Researcher: The target is a YdhG-like domain-containing protein from Leptospira: MTQKKNHFQKFTNQDVAETFADYSPSVREKLFHLRELIFETAKEAQGVGKVEEVLKWGQPSYITPESKSGTTIRIDALKGESKEYAIFFHCQTDLISRFRKLYPKKFRFEGNRSIIFSENTKIPEKELKQCISFALTYHSDKKKKLN

The starting minibinder is: MTPEEEEERALAALPPRARRILERAEELVRKGILGRDEVLAILVRAIEENGLSAENRRNIFINIREPMGNPVALRRFPRARRRFEELEALARER

Modelled complex:
């Protein structure tokens, strides 16, 4: 029997590590889960390569500077005493519009960039990994369509 | 051009003083030294006090619209929303 709880990605950016340490424990656990899905999806997707984790404007951000395959992903807790957290996609993409069509009942969308979760929401992992994959290959997919 | 490339070009096109203002603003938020509404107000003041050109105002906004324009956060923090809207208006003004 195998145990599945040792699939964590080490922090290489101290500012991001400190930001995670400052989240409330329940929201931090959920943000760790989103973070792991981002790195897992990057390993599974072809052409993504290294995902770089940086802190920009106070938010953990995930970019693909070597491959340039993807658009920026951010995650964060939502301020104001809610126990909500979110994954954000770049506002200059059509990703959220596409996700609304693909998964009209799976997620709570806000505006043109956000999928919102409460701490009590079970994350639909398969569907979310598909959304993350679209983001991580966004620019390379767009290049293929021009052919 | 990708949005990320647009952001890079806009940042590079800023005069050194304006670029340092934006980079310092990001640092203050990233390190938790100032809140988002405080930093957005600093950016509004810096644009107005320095008489930045229309091009410079647009280039600043290109770099903040994605990280600071989160509609969920803006709805929950009205002072930040007002400051963000001021920056957007300044970016469009001739």
């Amino acid at each position: 029997m195998t145990q599945k709880k040792n699939h964590f990605q080490k922090f290489t950016n101290q500012d991001v590590a400190e930001t995670f340490a400052d989240y409330s424990p329940s929201v931090r656990e959920k943000l760790f889960h989103l973070r792991e899905l981002i790195f897992e999806t990057a390993k599974e997707a072809q052409g993504v390569g290294k995902v770089e984790e940086v802190l920009k404007w106070g938010q953990p951000s995930y970019i693909t500077p070597e491959s340039k395959s993807g658009t920026t992903i951010r995650i964060d807790a939502l301020k104001g005493e809610s126990k909500e957290y979110a994954i954000f996609f770049h506002c200059q993409t059509d990703l959220i519009s596409r996700f609304r069509k693909l998964y009209p009942k799976k997620f709570r969308f806000e505006g043109n960039r956000s999928i919102i979760f409460s701490e009590n929401t079970k994350i639909p992992e398969k569907e979310l990994k598909q959304c993350i994959s679209f983001a991580l290959t966004y620019h390379s997919d767009k290049k293929k369509k021009l052919n | 051009m990708t949005p990320e490339e647009e952001e890079e070009r806009a940042l590079a096109a800023l005069p050194p003083r304006a670029r340092r203002i934006l980079e310092r603003a990001e640092e203050l938020v990233r390190k938790g030294i100032l809140g988002r509404d405080e930093v957005l107000a600093i950016l509004v003041r810096a644009i107005e006090e320095n008489g930045l050109s229309a091009e410079n105002r647009r280039n600043i906004f290109i770099n903040i619209r994605e990280p600071m324009g989160n509609p969920v956060a803006l709805r929950r923090f009205p002072r930040a929303r007002r400051r963000f809207e001021e920056l957007e208006a300044l970016a469009r003004e001739r």

Where do they meet?

Modeller: The target offers a loop bearing W57, strand residues including R74 and R113, a loop from H90 to Q92, and helical H139. All structures and outcomes here are computed, not measured.

Researcher: Binder G69, in a loop, only grazes the target's R113. What is expected of G69→M?

Modeller: Binding likely improves. Methionine lies against target C91 and R113, and its backbone hydrogen-bonds to R113, probably filling space glycine leaves empty. This becomes the working design.

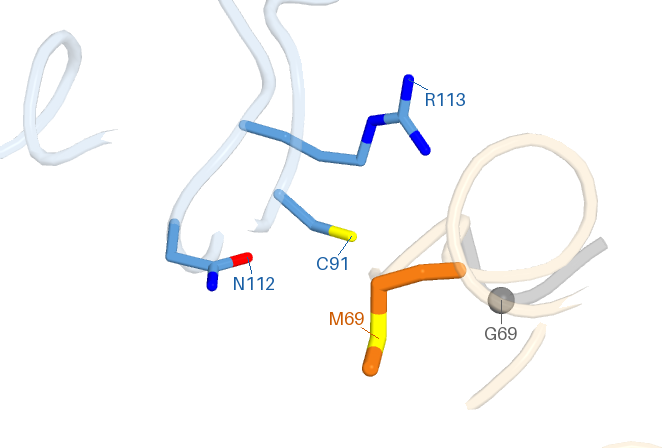
G69→M beside target C91 and R113, with the old side chain gray, the new orange and target residues blue. The close-ups each come from a single predicted structure, whose polar contacts are dashed; the text counts only contacts that most of the models share.

Researcher: In helix 4, R65 touches target Q92, while E66 forms salt bridges with target R74 and R113. Would R65→Q/E66→G outcompete the working design?

Modeller: Plausibly it loses badly. No reliable bound arrangement emerges. Glycine removes the acid and may loosen the helix, but the two changes cannot be separated.

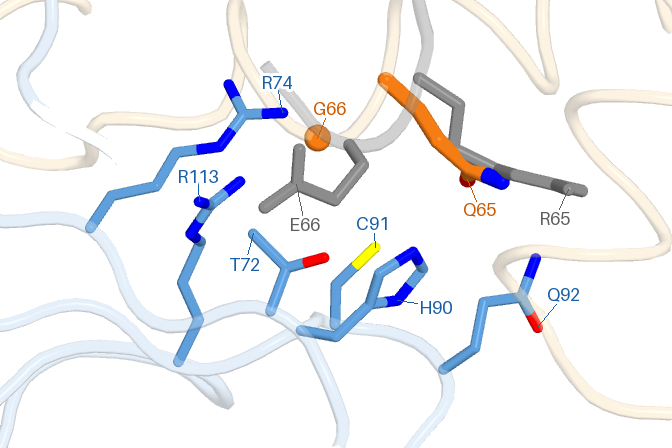
R65→Q/E66→G near target R74, Q92 and R113.

Researcher: Next to E66, P67 rests against target W57. Is E66→D/P67→V predicted to bind more strongly?

Modeller: No, it appears weaker. Valine still meets W57; aspartate pairs with R74 but not R113. That missing bridge may matter, though either change could be responsible.

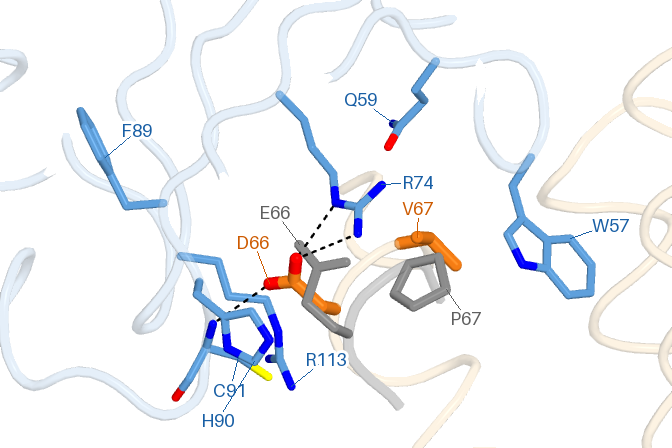
E66→D/P67→V near target W57, R74 and R113.

Researcher: E26, in helix 2, touches target W57 and hydrogen-bonds to its backbone. What is the forecast for E26→Y?

Modeller: Binding is likely much impaired, and the placement becomes uncertain. A bulky ring may not fit where glutamate reaches the backbone.

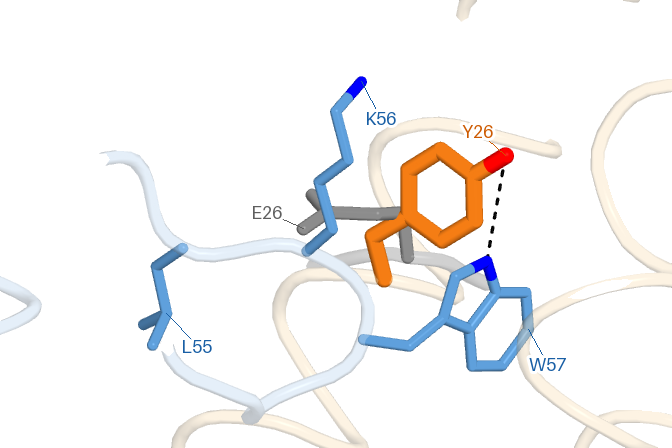
E26→Y beside target L55, K56 and W57.

Researcher: L22, on the same helix, also contacts target W57. Would L22→G beat the working design?

Modeller: Plausibly it falls far behind. The complex has no dependable model. Glycine presumably strips hydrophobic cover from the tryptophan and destabilizes the helix.

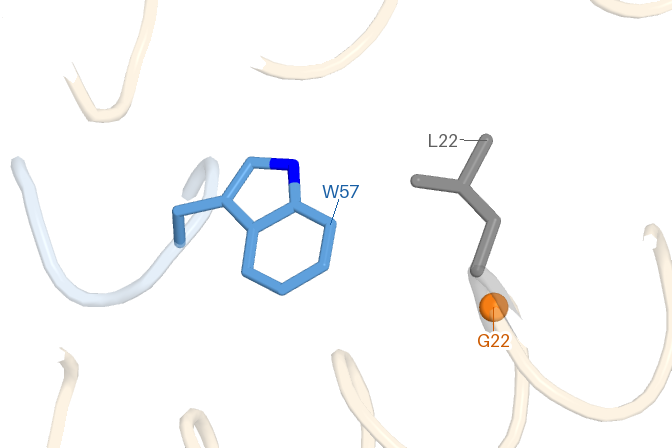
L22→G beside target W57.

Researcher: Back to P67, against target W57. Does P67→Q strengthen predicted binding?

Modeller: No, it appears far weaker. Glutamine keeps W57 and hydrogen-bonds to target R74, but binder M69 stops nestling against R113. The new bond may not repay a disturbance of local geometry.

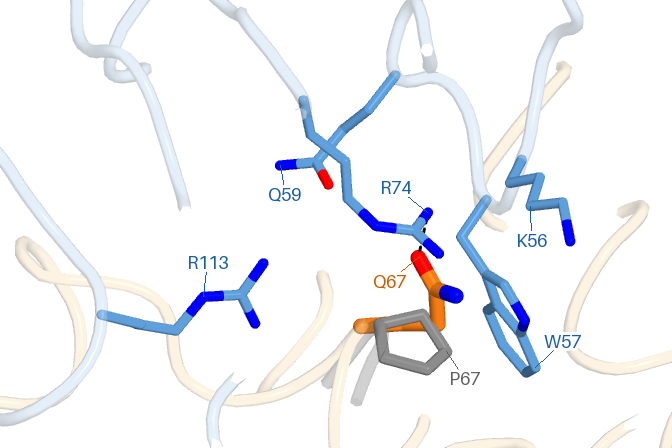
P67→Q near target W57, R74 and R113.

Researcher: T2, in the opening loop, touches target H139. What is expected of T2→I?

Modeller: Binding is likely impaired. Isoleucine still meets H139, and binder R36 gains a hydrogen bond to W57's backbone, so the contacts don't explain the decline.

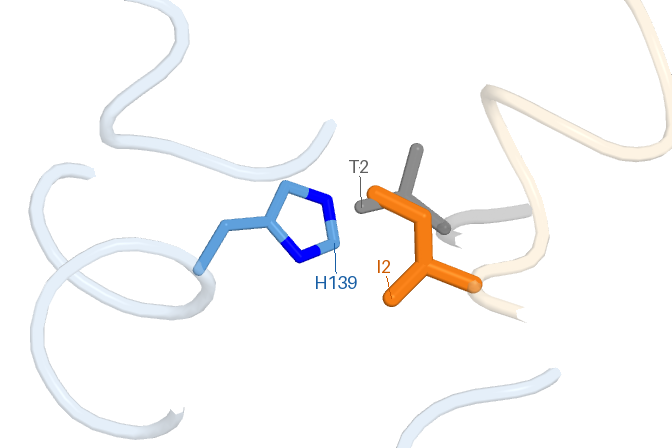
T2→I beside target H139.

Researcher: R65 lies against target Q92. Would R65→F outcompete the working design?

Modeller: Plausibly it loses by a wide margin, with no trustworthy docking. A rigid, nonpolar ring may suit this polar neighbour poorly.

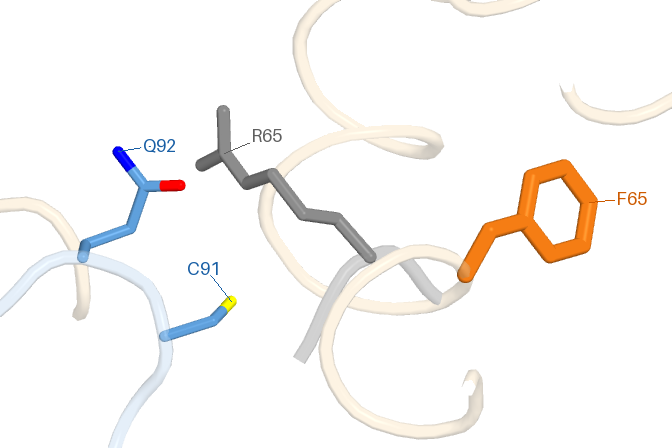
R65→F, overlaid on the earlier design's pose, near target C91 and Q92.

Researcher: Besides bridging target R74 and R113, E66 touches H90 and C91. Is E66→A predicted to bind more tightly?

Modeller: No, it appears far weaker. Alanine retains the H90 contact and a backbone hydrogen bond to R113, but neither salt bridge. This lone change suggests the arginines need a negative partner.

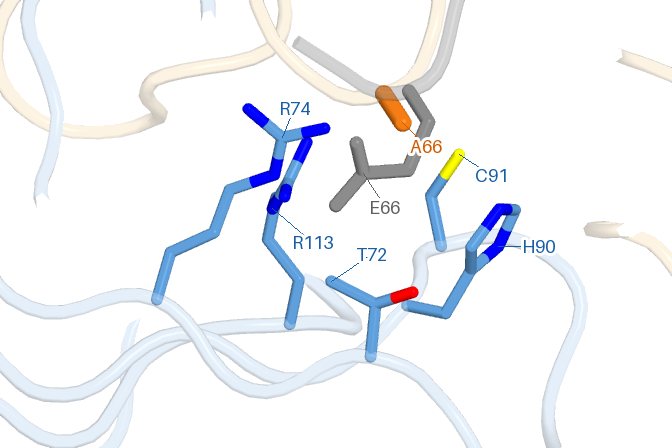
E66→A near target R74, H90 and R113.

Researcher: R30 in helix 2 touches target L55, and V72 in helix 5 touches target L78. What is the forecast for R30→Y/V72→I?

Modeller: Binding is likely much impaired. Tyrosine keeps L55, while isoleucine only skims target L78 and E110. Extra bulk may fit poorly, at either position or both.

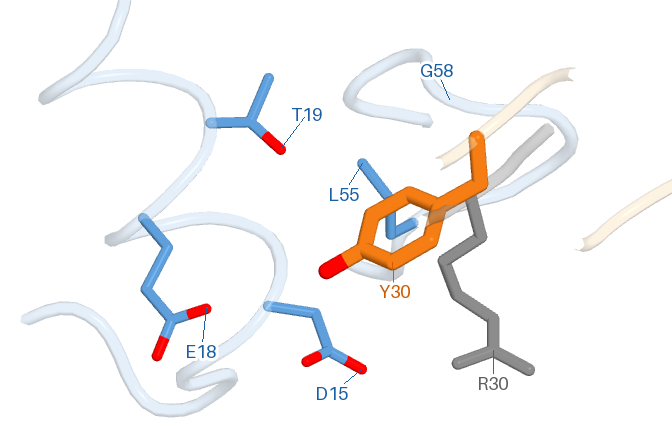
R30→Y near target D15 and L55.

Researcher: E26 bonds to the backbone of target W57, and E66 pairs with the two arginines. Would E26→Q/E66→M come out ahead?

Modeller: Plausibly it trails far behind. No convincing complex forms. Losing the charge at 66 could suffice, judging by alanine, so glutamine's effect remains unknown.

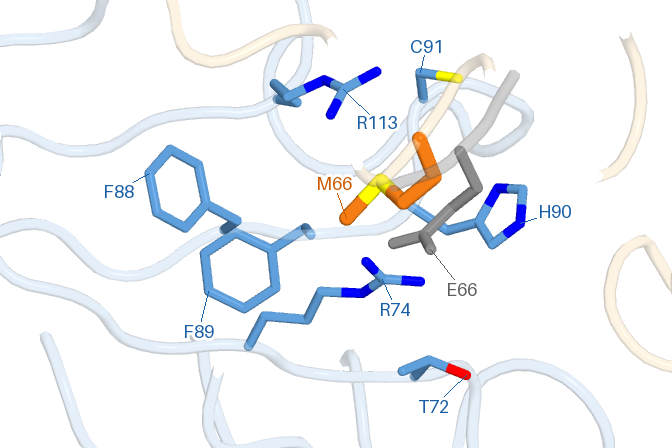
E66→M near target R74, H90 and R113.

Researcher: L22 sits against target W57. Is L22→W predicted to bind more strongly?

Modeller: No, it appears weaker. The W57 contact survives and small contacts appear elsewhere, but binder E66 and M69 fit less closely against R113. Taken with glycine, this suggests position 22 prefers a medium-sized hydrophobe.

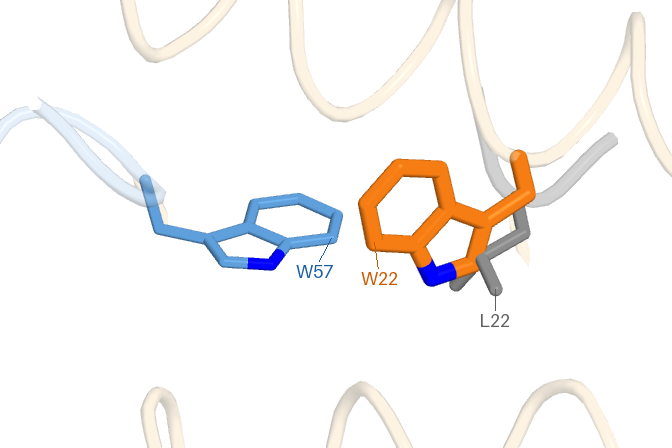
L22→W beside target W57.

Researcher: What is expected of E66→D alone, given glutamate's bridges to target R74 and R113?

Modeller: Binding likely improves. Aspartate keeps both bridges and adds a hydrogen bond to target C91's backbone, while binder P67 now touches R74. The shorter acid seems to fit more snugly, which points to valine as the problem in the earlier pair. The working design now carries M69 and D66.

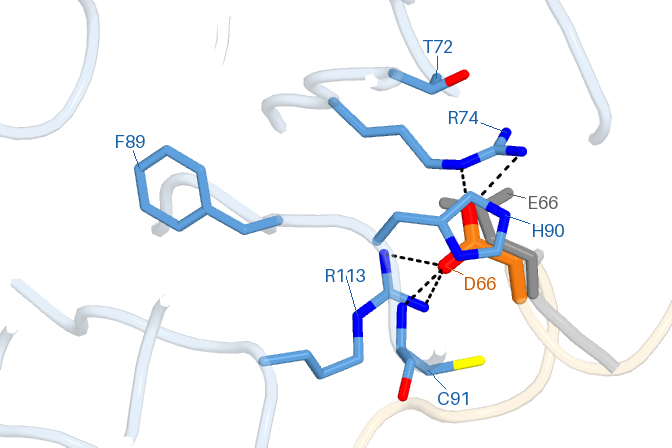
E66→D near target R74, C91 and R113.

Researcher: R65 touches target Q92, and P67 touches target W57 and R74. Would R65→Q/P67→D outcompete this working design?

Modeller: Plausibly not; they look evenly matched. Glutamine hydrogen-bonds to Q92, and aspartate to W57 while also pairing with R74. However, binder L22 loses its W57 contact, E26 loses its bond there, and R36 approaches the like-charged R74. Gains and losses may cancel, and neither change is kept.

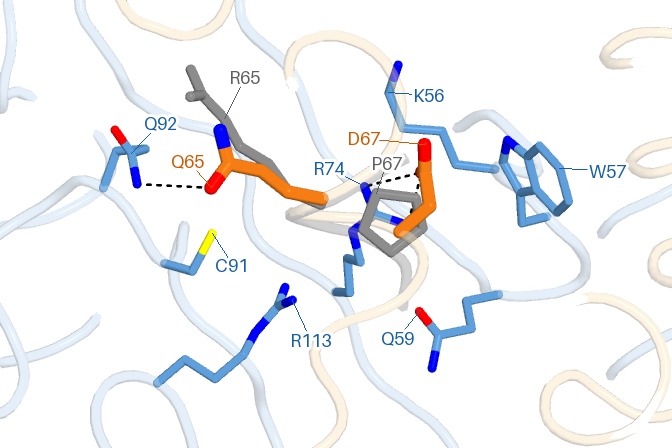
R65→Q/P67→D near target W57, R74 and Q92.

Researcher: R83 and A89, in helix 6, have no lasting contact with the target. Is R83→G/A89→R predicted to bind more strongly?

Modeller: Yes, it appears stronger. Neither new residue holds a target contact, but binder R36 and V39 now lie against W57, and R30 against target D15. The effect is presumably indirect and cannot be assigned to one change. Both join the working design.

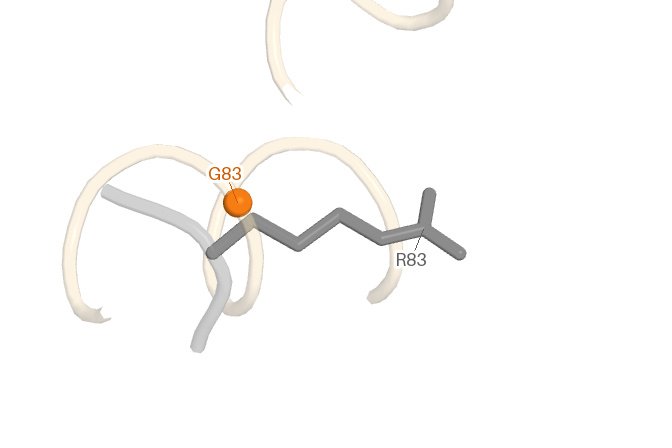
R83→G, with no target residue near enough to draw.

Researcher: R30 touches target L55 and forms a salt bridge with target D15. What is the forecast for R30→E?

Modeller: Binding is likely comparable. Glutamate gives up D15, keeps L55, and reaches W57, hydrogen-bonding to its backbone. One polar contact seems to replace another. The working design retains arginine.

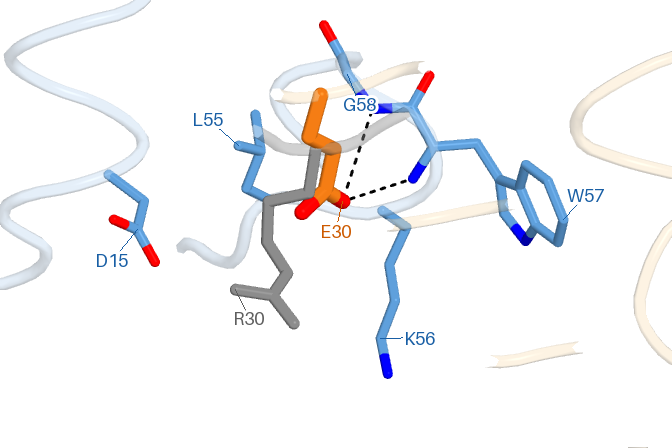
R30→E near target D15, L55 and W57.

Researcher: D66 bridges target R74 and R113, and loop residue F77 touches target K79. Would D66→L/F77→Y beat the working design?

Modeller: Plausibly it loses heavily. Tyrosine keeps K79, but leucine forfeits both bridges and the bond to C91, and binder R36 and V39 no longer nestle against W57. The missing acid is the likelier cause, though tyrosine's share is unresolved.

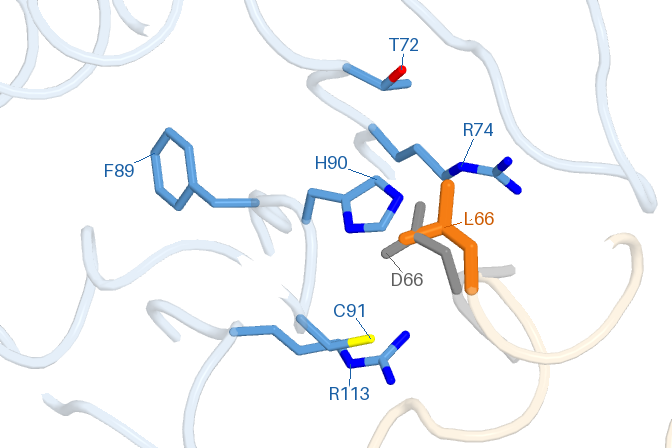
D66→L near target R74, C91 and R113.

Researcher: Which design is best overall?

Modeller: The one combining E66→D/G69→M/R83→G/A89→R, predicted to bind far better than the start, with a confidently modelled interface: MTPEEEEERALAALPPRARRILERAEELVRKGILGRDEVLAILVRAIEENGLSAENRRNIFINIRDPMMNPVALRRFPRARRGFEELERLARER

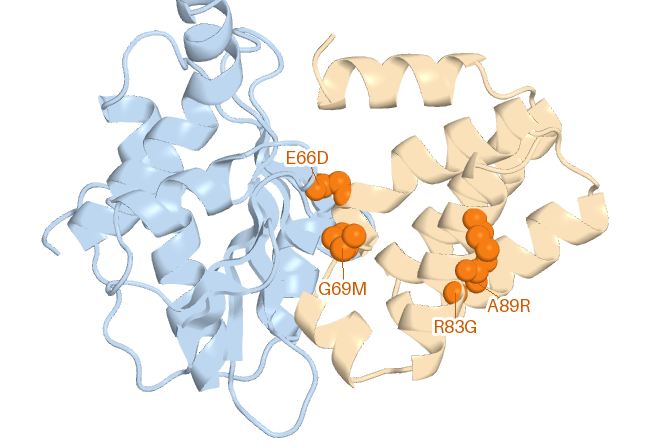
The final complex, with the target pale blue, the binder pale orange and side chains differing from the start as orange spheres.

Researcher: What does this target want from a binder?

Modeller: The predictions favor an acid at binder position 66, preferably aspartate, engaging target R74 and R113, with methionine at 69 against C91 and R113. They also favor enclosing target W57 in a largely hydrophobic pocket that includes binder L22, V29, V39, I64, P67 and M68, with E26 bonding to the tryptophan's backbone.

Position 30 accepts either charge. Positions 65 and 67 suit arginine and proline, or glutamine and aspartate together. Threonine is preferred to isoleucine at 2, and the G83/R89 pair seems to help from a distance.

The predictions argue against an uncharged residue at 66, glycine or tryptophan at 22, tyrosine at 26, phenylalanine at 65, and glutamine or probably valine at 67.